A binder to this site on a bacterial PqqD family protein must accommodate hydrocarbon side chains, charged groups and exposed backbone, all lying close together across helices and strands. Substitutions in a nanobody directed at this mixed surface were tested successively, each variant against the best design so far, termed the parent sequence. All structures and outcomes described here were computed, and remain plausible predictions without experimental verification.

Target sequence: MHEEDNLNLHPDILFRAVPPEGVLVDQRVPSVMVVNATGLRMLEMIREKGSRKAVILALADEYEALAETISADVDAFLDDLRSRDMLS

Starting nanobody, numbered sequentially along the chain: EVQLVESGGGLVQPGRSLTLSCAASGFTVGFHRITWYRQAPGKQRELVAFINIEGTDYADSVKGRFTISRDNAKNSIYLQMNSLRPEDTALYYCAAERLFFSSGSDEPDYWGQGTQVTVSS

Predicted structure:
Amino acid sequence: MHEEDNLNLHPDILFRAVPPEGVLVDQRVPSVMVVNATGLRMLEMIREKGSRKAVILALADEYEALAETISADVDAFLDDLRSRDMLS
Amino acid sequence: EVQLVESGGGLVQPGRSLTLSCAASGFTVGFHRITWYRQAPGKQRELVAFINIEGTDYADSVKGRFTISRDNAKNSIYLQMNSLRPEDTALYYCAAERLFFSSGSDEPDYWGQGTQVTVSS
Repeated sequence: MHEEDNLNLHPDILFRAVPPEGVLVDQRVPSVMVVNATGLRMLEMIREKGSRKAVILALADEYEALAETISADVDAFLDDLRSRDMLS
Repeated sequence: EVQLVESGGGLVQPGRSLTLSCAASGFTVGFHRITWYRQAPGKQRELVAFINIEGTDYADSVKGRFTISRDNAKNSIYLQMNSLRPEDTALYYCAAERLFFSSGSDEPDYWGQGTQVTVSS
């Protein structure tokens, strides 16, 4: 179902790169968290692409990796975001 | 399920070369920090080299002799060990960081079972 492919960060979740890491702000708590380089890249791709399928395809191309292994990584990250209520 | 399987260890003479492999499943090696560690009998586990999305780095004791590399098509990490010395004798592990948020812990999330390298005449 293509509706499940839509990815939106909660509007009160902000993030900024502080290379090689990132800083994520949850304005609801409020809290500040550090994301590692992998987490930062995931957040950037979610913001840029807006869908699960597009994120997977873009990352698979960028890293010359199988879409299957990228899919596992994307889903693990999305599960982490869901556990923190960071998706809308 | 995440798995890391090391191979390529063995007994080699000083000055020779050996290539270790770490085959990963359940995640993308090119997207995560992957580290080779080693532990000799009676010593603390030490970092040898790592690779992540930004690049590579090495412990001073192996710099210039060891090279970490990645094959994304095989989802595998390698450690090329040249000019081996008796003090390189150890159990070598690959380990992966799968966390996306910093938790205050620097420990890798996943570990392989290790492969033994013995450098002796």

## Variant 1: Gly30Leu

Binder Gly30, in CDR1, only grazed target Tyr63. Gly30Leu was expected to weaken the complex and was discarded. Leucine packed against Tyr63, but binder Thr28 lost hydrogen bonds to target Thr69 and Ile70, suggesting that the added bulk displaced the loop.

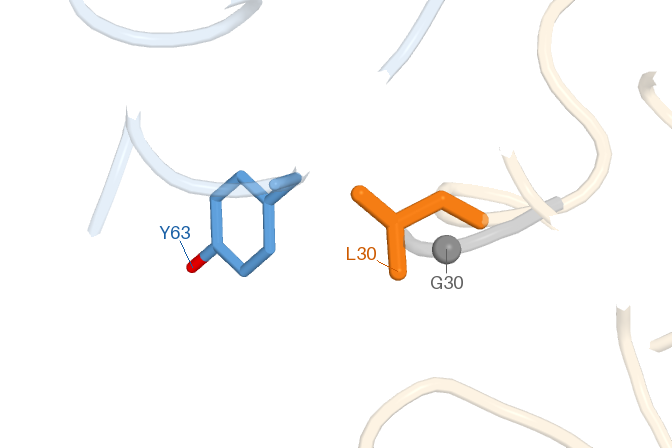
Gly30Leu beside target Tyr63, with the old side chain in gray, the new in orange and target residues in blue. In every panel, a dashed line is a polar contact in that particular model; only those that persist from model to model count as bonds in the text.

## Variant 2: Glu54Ile and Phe101Glu

Binder Glu54 (CDR2) touched target Pro20, while Phe101 (CDR3) lay against target Leu24, Met33, Val35, Asp80, Leu81 and Arg84. For this binder, the pair was predicted to hinder binding and was rejected. Ile54 additionally reached target Ala37. Glu101 formed a salt bridge with Arg84 but packed only against Met33. Lost nonpolar contact probably outweighed the ion pair, although the substitutions were not separated here.

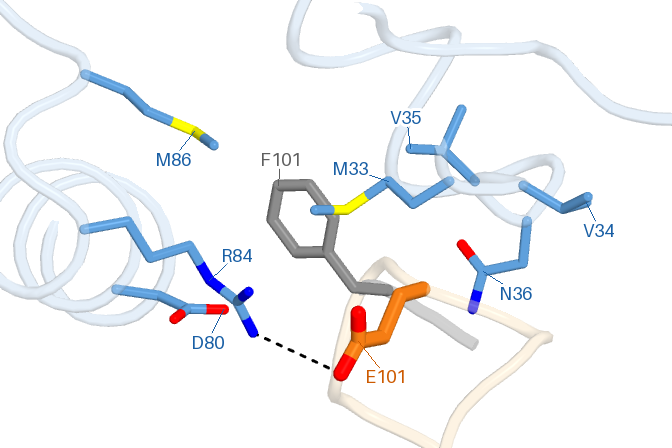
Phe101Glu near target Met33, Val35, Asp80 and Arg84.

## Variant 3: Leu99Asp

Binder Leu99, in CDR3, hydrogen-bonded to target Asn36 through its backbone. The computed verdict on Leu99Asp was improved binding, and it entered the parent sequence. The backbone bond persisted, and binder Arg98 gained a hydrogen bond to the backbone of target Ala72. Aspartate may have suited a position where leucine found no target surface to cover.

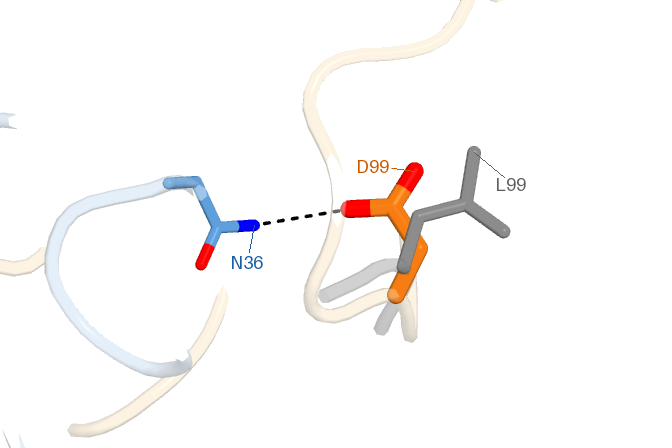
Leu99Asp beside target Asn36.

## Variant 4: Ser102Ala

Binder Ser102, in CDR3, hydrogen-bonded to target Glu21 and met target Val34 through packing and backbone pairing. Given Ser102Ala, the variant was expected to bind about as well as the parent sequence, which was retained. Alanine lost only the Glu21 bond, implying that the hydroxyl contributed little.

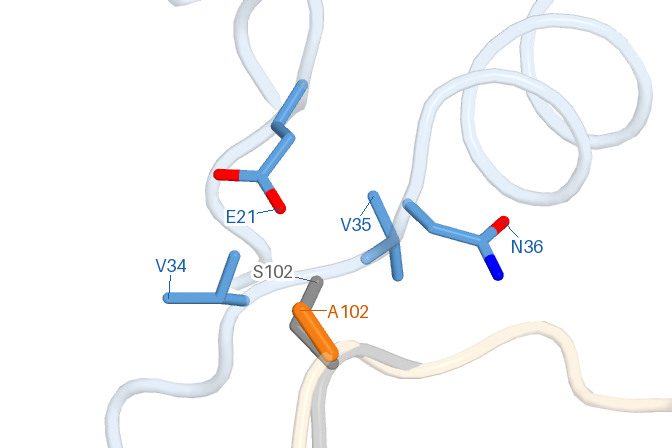
Ser102Ala near target Glu21 and Val34.

## Variant 5: Asp99Glu and Phe100Lys

In CDR3, Asp99 and Phe100 bonded to target Asn36 through their backbones, and the phenyl ring contacted target Thr38, Gly39, Ala76 and Phe77. The substitutions were expected to weaken the complex greatly and were dropped. Glu99 approached the like-charged target Asp80, while Lys100 lost Ala76. Both repulsion and a charge in largely nonpolar surroundings may have contributed.

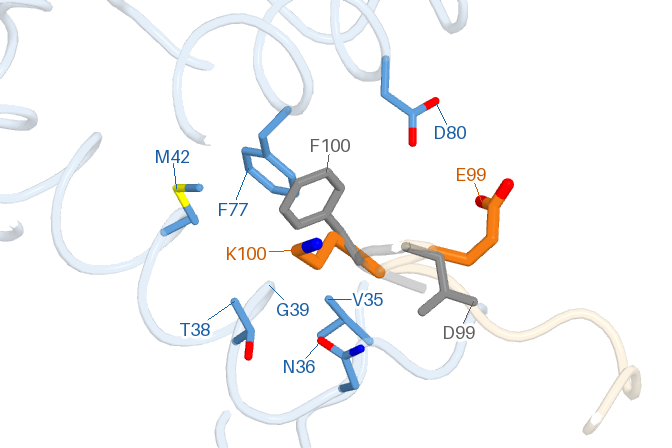
Asp99Glu and Phe100Lys near target Asn36, Thr38, Phe77 and Asp80.

## Variant 6: Phe101Ser

Binder Phe101 rested against target Met33, Val35, Asp80 and Arg84. Phe101Ser was predicted to hinder binding severely and was not kept. Serine merely brushed target Val34, Val35 and Asn36, and was presumably too small and polar to cover this patch.

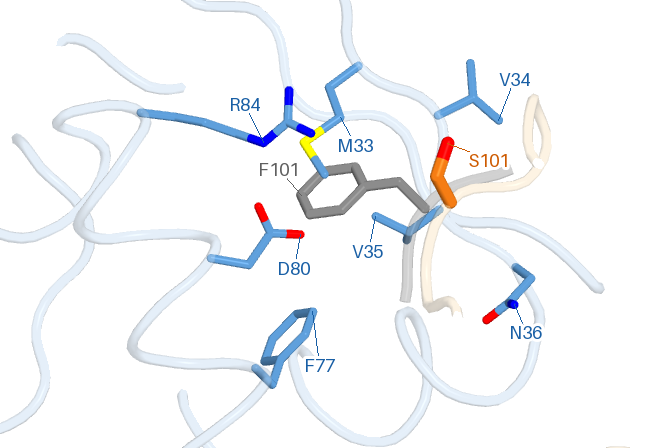
Phe101Ser near target Met33, Val35, Asp80 and Arg84.

## Variant 7: Arg98Gln and Ser102Pro

In CDR3, Arg98 formed a salt bridge with target Asp73 and bonded to Ala72, while Ser102 bonded to target Glu21 and Val34. The modelled verdict was reduced binding, so the parent sequence stood. Gln98 scarcely reached Asp73. Pro102, lacking an amide hydrogen, kept contact with Val34 but lost the backbone pairing. Either loss could explain the result.

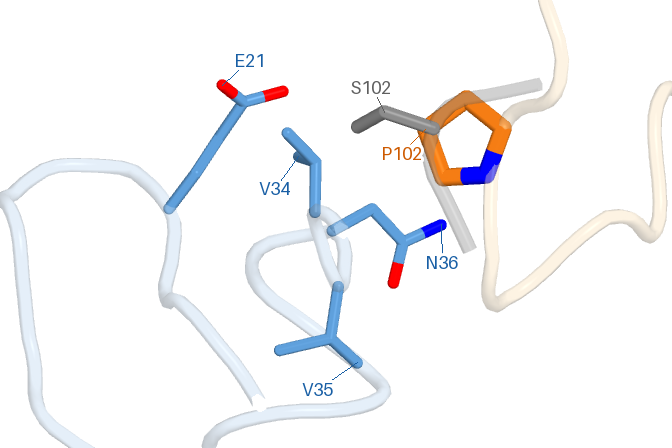
Ser102Pro near target Glu21, Val34 and Val35.

## Variant 8: Phe31Leu and Phe101Trp

Binder Phe31 (CDR1) touched target Thr38, Met42, Leu59, Tyr63, Ile70 and Asp73, and Phe101 touched target Met33, Val35, Asp80 and Arg84. Given both substitutions, the variant was expected to surpass the parent sequence in binding, and replaced it. Trp101 kept the old contacts, added target Leu24 and Leu81, and hydrogen-bonded to Asp80. Leu31 retained only Thr38, Tyr63 and Asp73. The larger indole, with its NH donor, offered a plausible explanation, but neither substitution was tested alone.

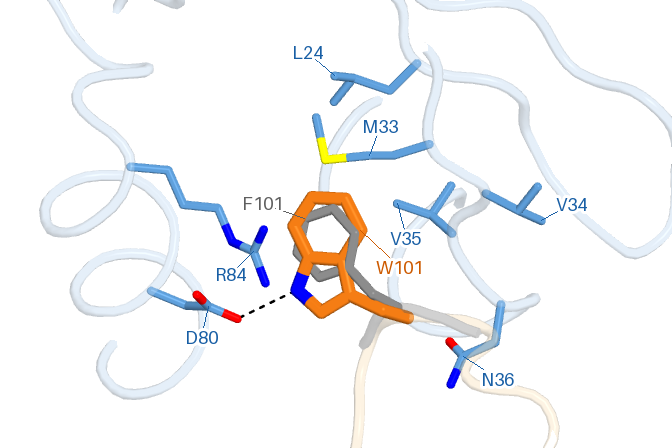
Phe101Trp near target Leu24, Met33, Val35, Asp80 and Arg84.

## Variant 9: Trp101Glu

Binder Trp101 spanned the target patch between strand residue Met33 and helix residue Leu81. Trp101Glu was expected to weaken the complex substantially and was discarded. Glutamate again touched Met33 and paired with target Arg84. With no accompanying substitution, this indicated that the salt bridge could not replace broad aromatic packing and the bond to target Asp80.

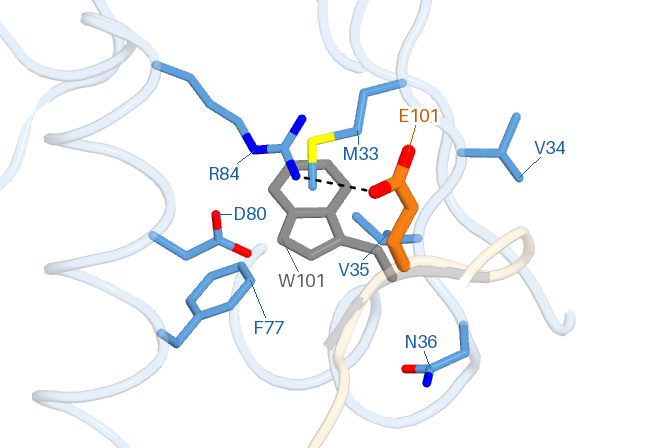
Trp101Glu near target Met33, Asp80 and Arg84.

## Variant 10: Thr28Tyr

Binder Thr28, in CDR1, hydrogen-bonded to the backbone of target Thr69 and Ile70 and the side chains of Thr69 and Asp73. For this binder, Thr28Tyr was predicted to hinder binding strongly and was rejected. Tyrosine reached target Tyr63 and Ala65, but of the original bonds only that from its backbone to Asp73 survived. Its hydroxyl probably lay too far out to cap the start of the target helix.

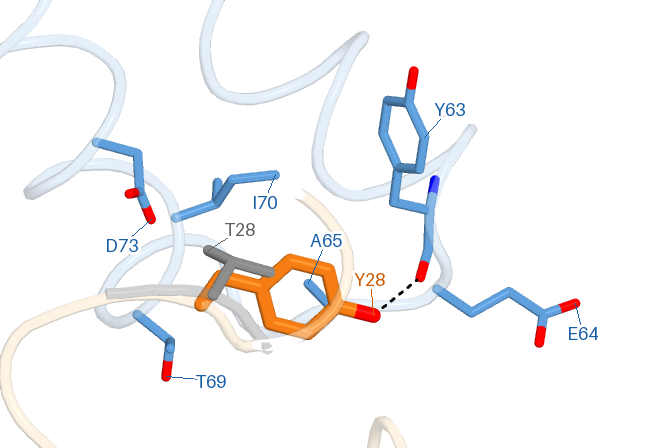
Thr28Tyr near target Tyr63, Thr69, Ile70 and Asp73.

## Variant 11: Phe100His

Binder Phe100 contacted target Thr38, Gly39, Met42, Ala76 and Phe77. The computed verdict on Phe100His was sharply reduced binding, and phenylalanine stayed. Histidine preserved backbone pairing with target Asn36 but lost Met42 and Ala76, suggesting that a smaller, more polar ring fitted poorly between these helices.

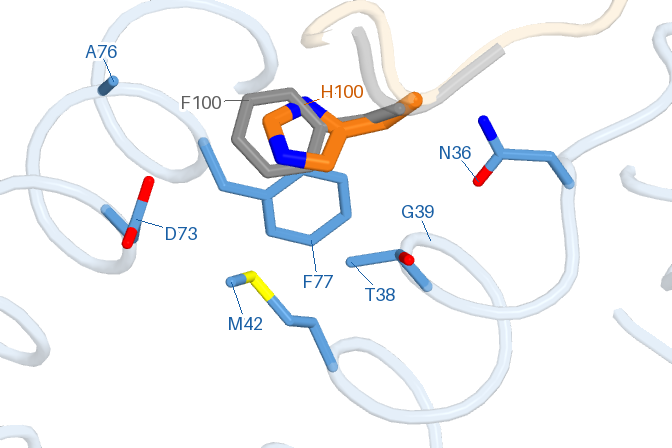
Phe100His near target Met42, Ala76 and Phe77.

## Variant 12: Thr28Tyr and Glu54Tyr

Binder Thr28 bonded to target Thr69, Ile70 and Asp73, and Glu54 touched target Pro20. With both tyrosines, the variant was expected to fall far short of the parent sequence in binding and was set aside. Tyr54 added target Ala37, but this apparently could not offset the renewed loss of the threonine's hydrogen bonds.

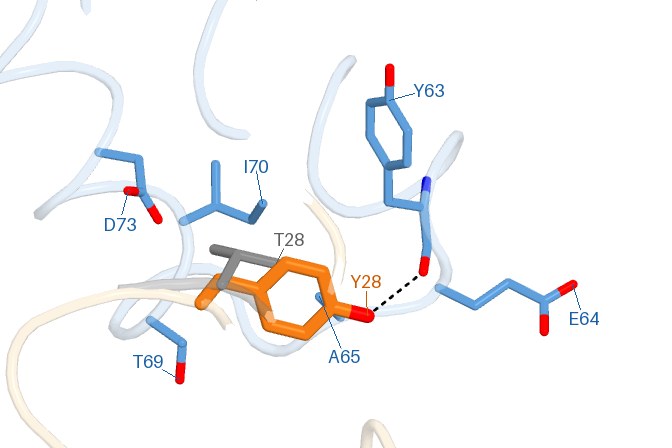
Thr28Tyr near target Ala65, Thr69, Ile70 and Asp73.

## Variant 13: Glu97Lys

Binder Glu97, in CDR3, had no persistent contact with the target. Glu97Lys was expected to strengthen the complex and was carried forward. Lysine likewise made no lasting contact, although binder Asp99 gained a hydrogen bond to target Asn36. The contacts did not clearly explain the gain; a loop adjustment or longer-range attraction to the acidic target was possible.

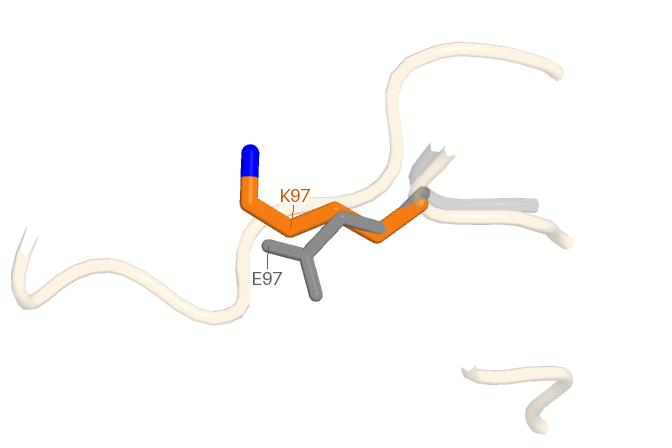
Glu97Lys, with no target residue near enough to be drawn.

## Variant 14: Arg98Gly

Binder Arg98 paired with target Asp73 and bonded to the Ala72 backbone. Arg98Gly was predicted to hinder binding and was not adopted. Glycine made neither interaction, which, together with variant 7, pointed to a role for the long cationic side chain.

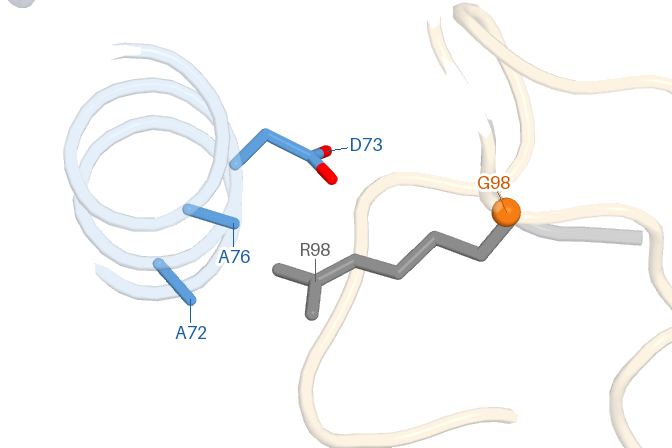
Arg98Gly near target Ala72, Asp73 and Ala76.

## Variant 15: Leu31His

Binder Leu31 lay against target Thr38, Tyr63 and Asp73. The modelled verdict on Leu31His was greatly reduced binding, and leucine remained. Histidine gained a hydrogen bond to Asp73, but binder Ile53 and Glu54 lost contact with target Tyr63 and Pro20, respectively. Burying a polar ring or shifting CDR2 may have cost more than the bond returned.

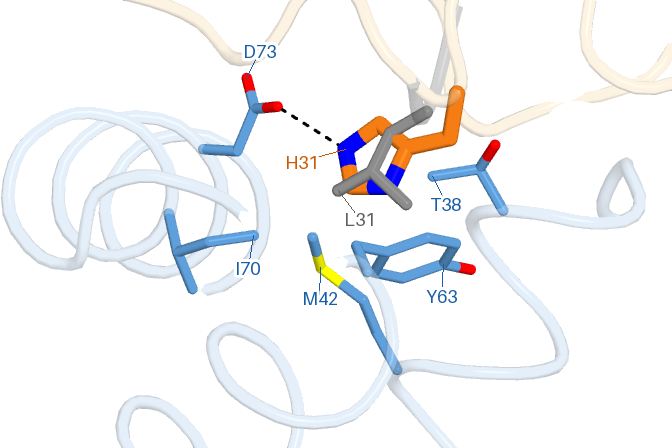
Leu31His near target Thr38, Tyr63 and Asp73.

## Variant 16: Leu31Tyr and Phe100His

Binder Leu31 touched target Thr38, Tyr63 and Asp73, and Phe100 touched target Thr38, Met42, Asp73, Ala76 and Phe77. Given this pair, the variant was expected to bind far less well than the parent sequence and was discarded. Tyr31 added Met42, while His100 lost Met42, Asp73 and Ala76. Variant 11 suggested that histidine alone could account for the decline, leaving the effect of tyrosine unresolved.

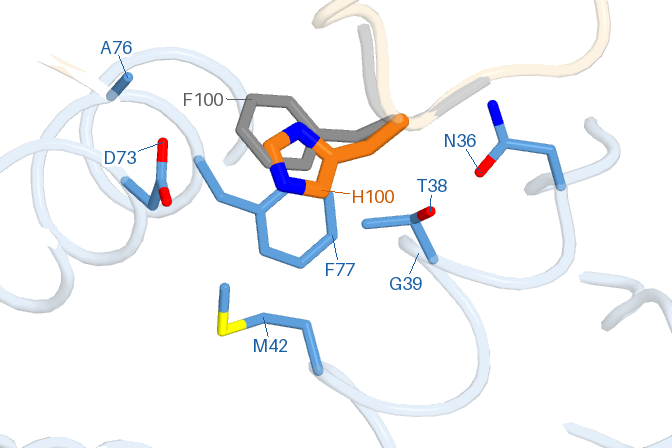
Phe100His near target Thr38, Met42, Ala76 and Phe77.

## Final design and preferences of the site

The best design combined Phe31Leu, Glu97Lys, Leu99Asp and Phe101Trp. It was predicted to bind far better than the starting nanobody, with a confidently modelled interface.

Final sequence: EVQLVESGGGLVQPGRSLTLSCAASGFTVGLHRITWYRQAPGKQRELVAFINIEGTDYADSVKGRFTISRDNAKNSIYLQMNSLRPEDTALYYCAAKRDFWSSGSDEPDYWGQGTQVTVSS

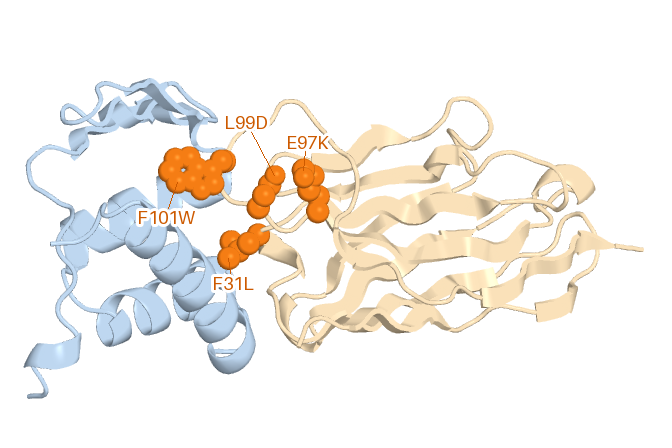
The final complex, with the target in pale blue, the binder in pale orange and side chains that differ from the start as orange spheres.

The predictions favored an interface carried by large aromatic residues in CDR3: Phe100 against target Met42, Ala76 and Phe77, and Trp101 over target Met33, Val35 and Leu81, with a bond to Asp80. They also favored the short hydroxyl side chain of binder Thr28 and the positive charge of Arg98, both directed at target Asp73, along with backbone pairing to target Val34 and Asn36. In the binder, position 31 accommodated nonpolar leucine or phenylalanine, position 102 accepted serine or alanine, and Lys97 and Asp99 were preferred despite little or no direct contact.

The predictions disfavored small or charged residues at binder position 101, lysine or histidine at 100, histidine at 31, added bulk at 28 or 30, and removal of Arg98. Proline at 102 remained suspect but was not tested alone. A new salt bridge or hydrogen bond generally failed to compensate when it displaced existing packing or an established polar network.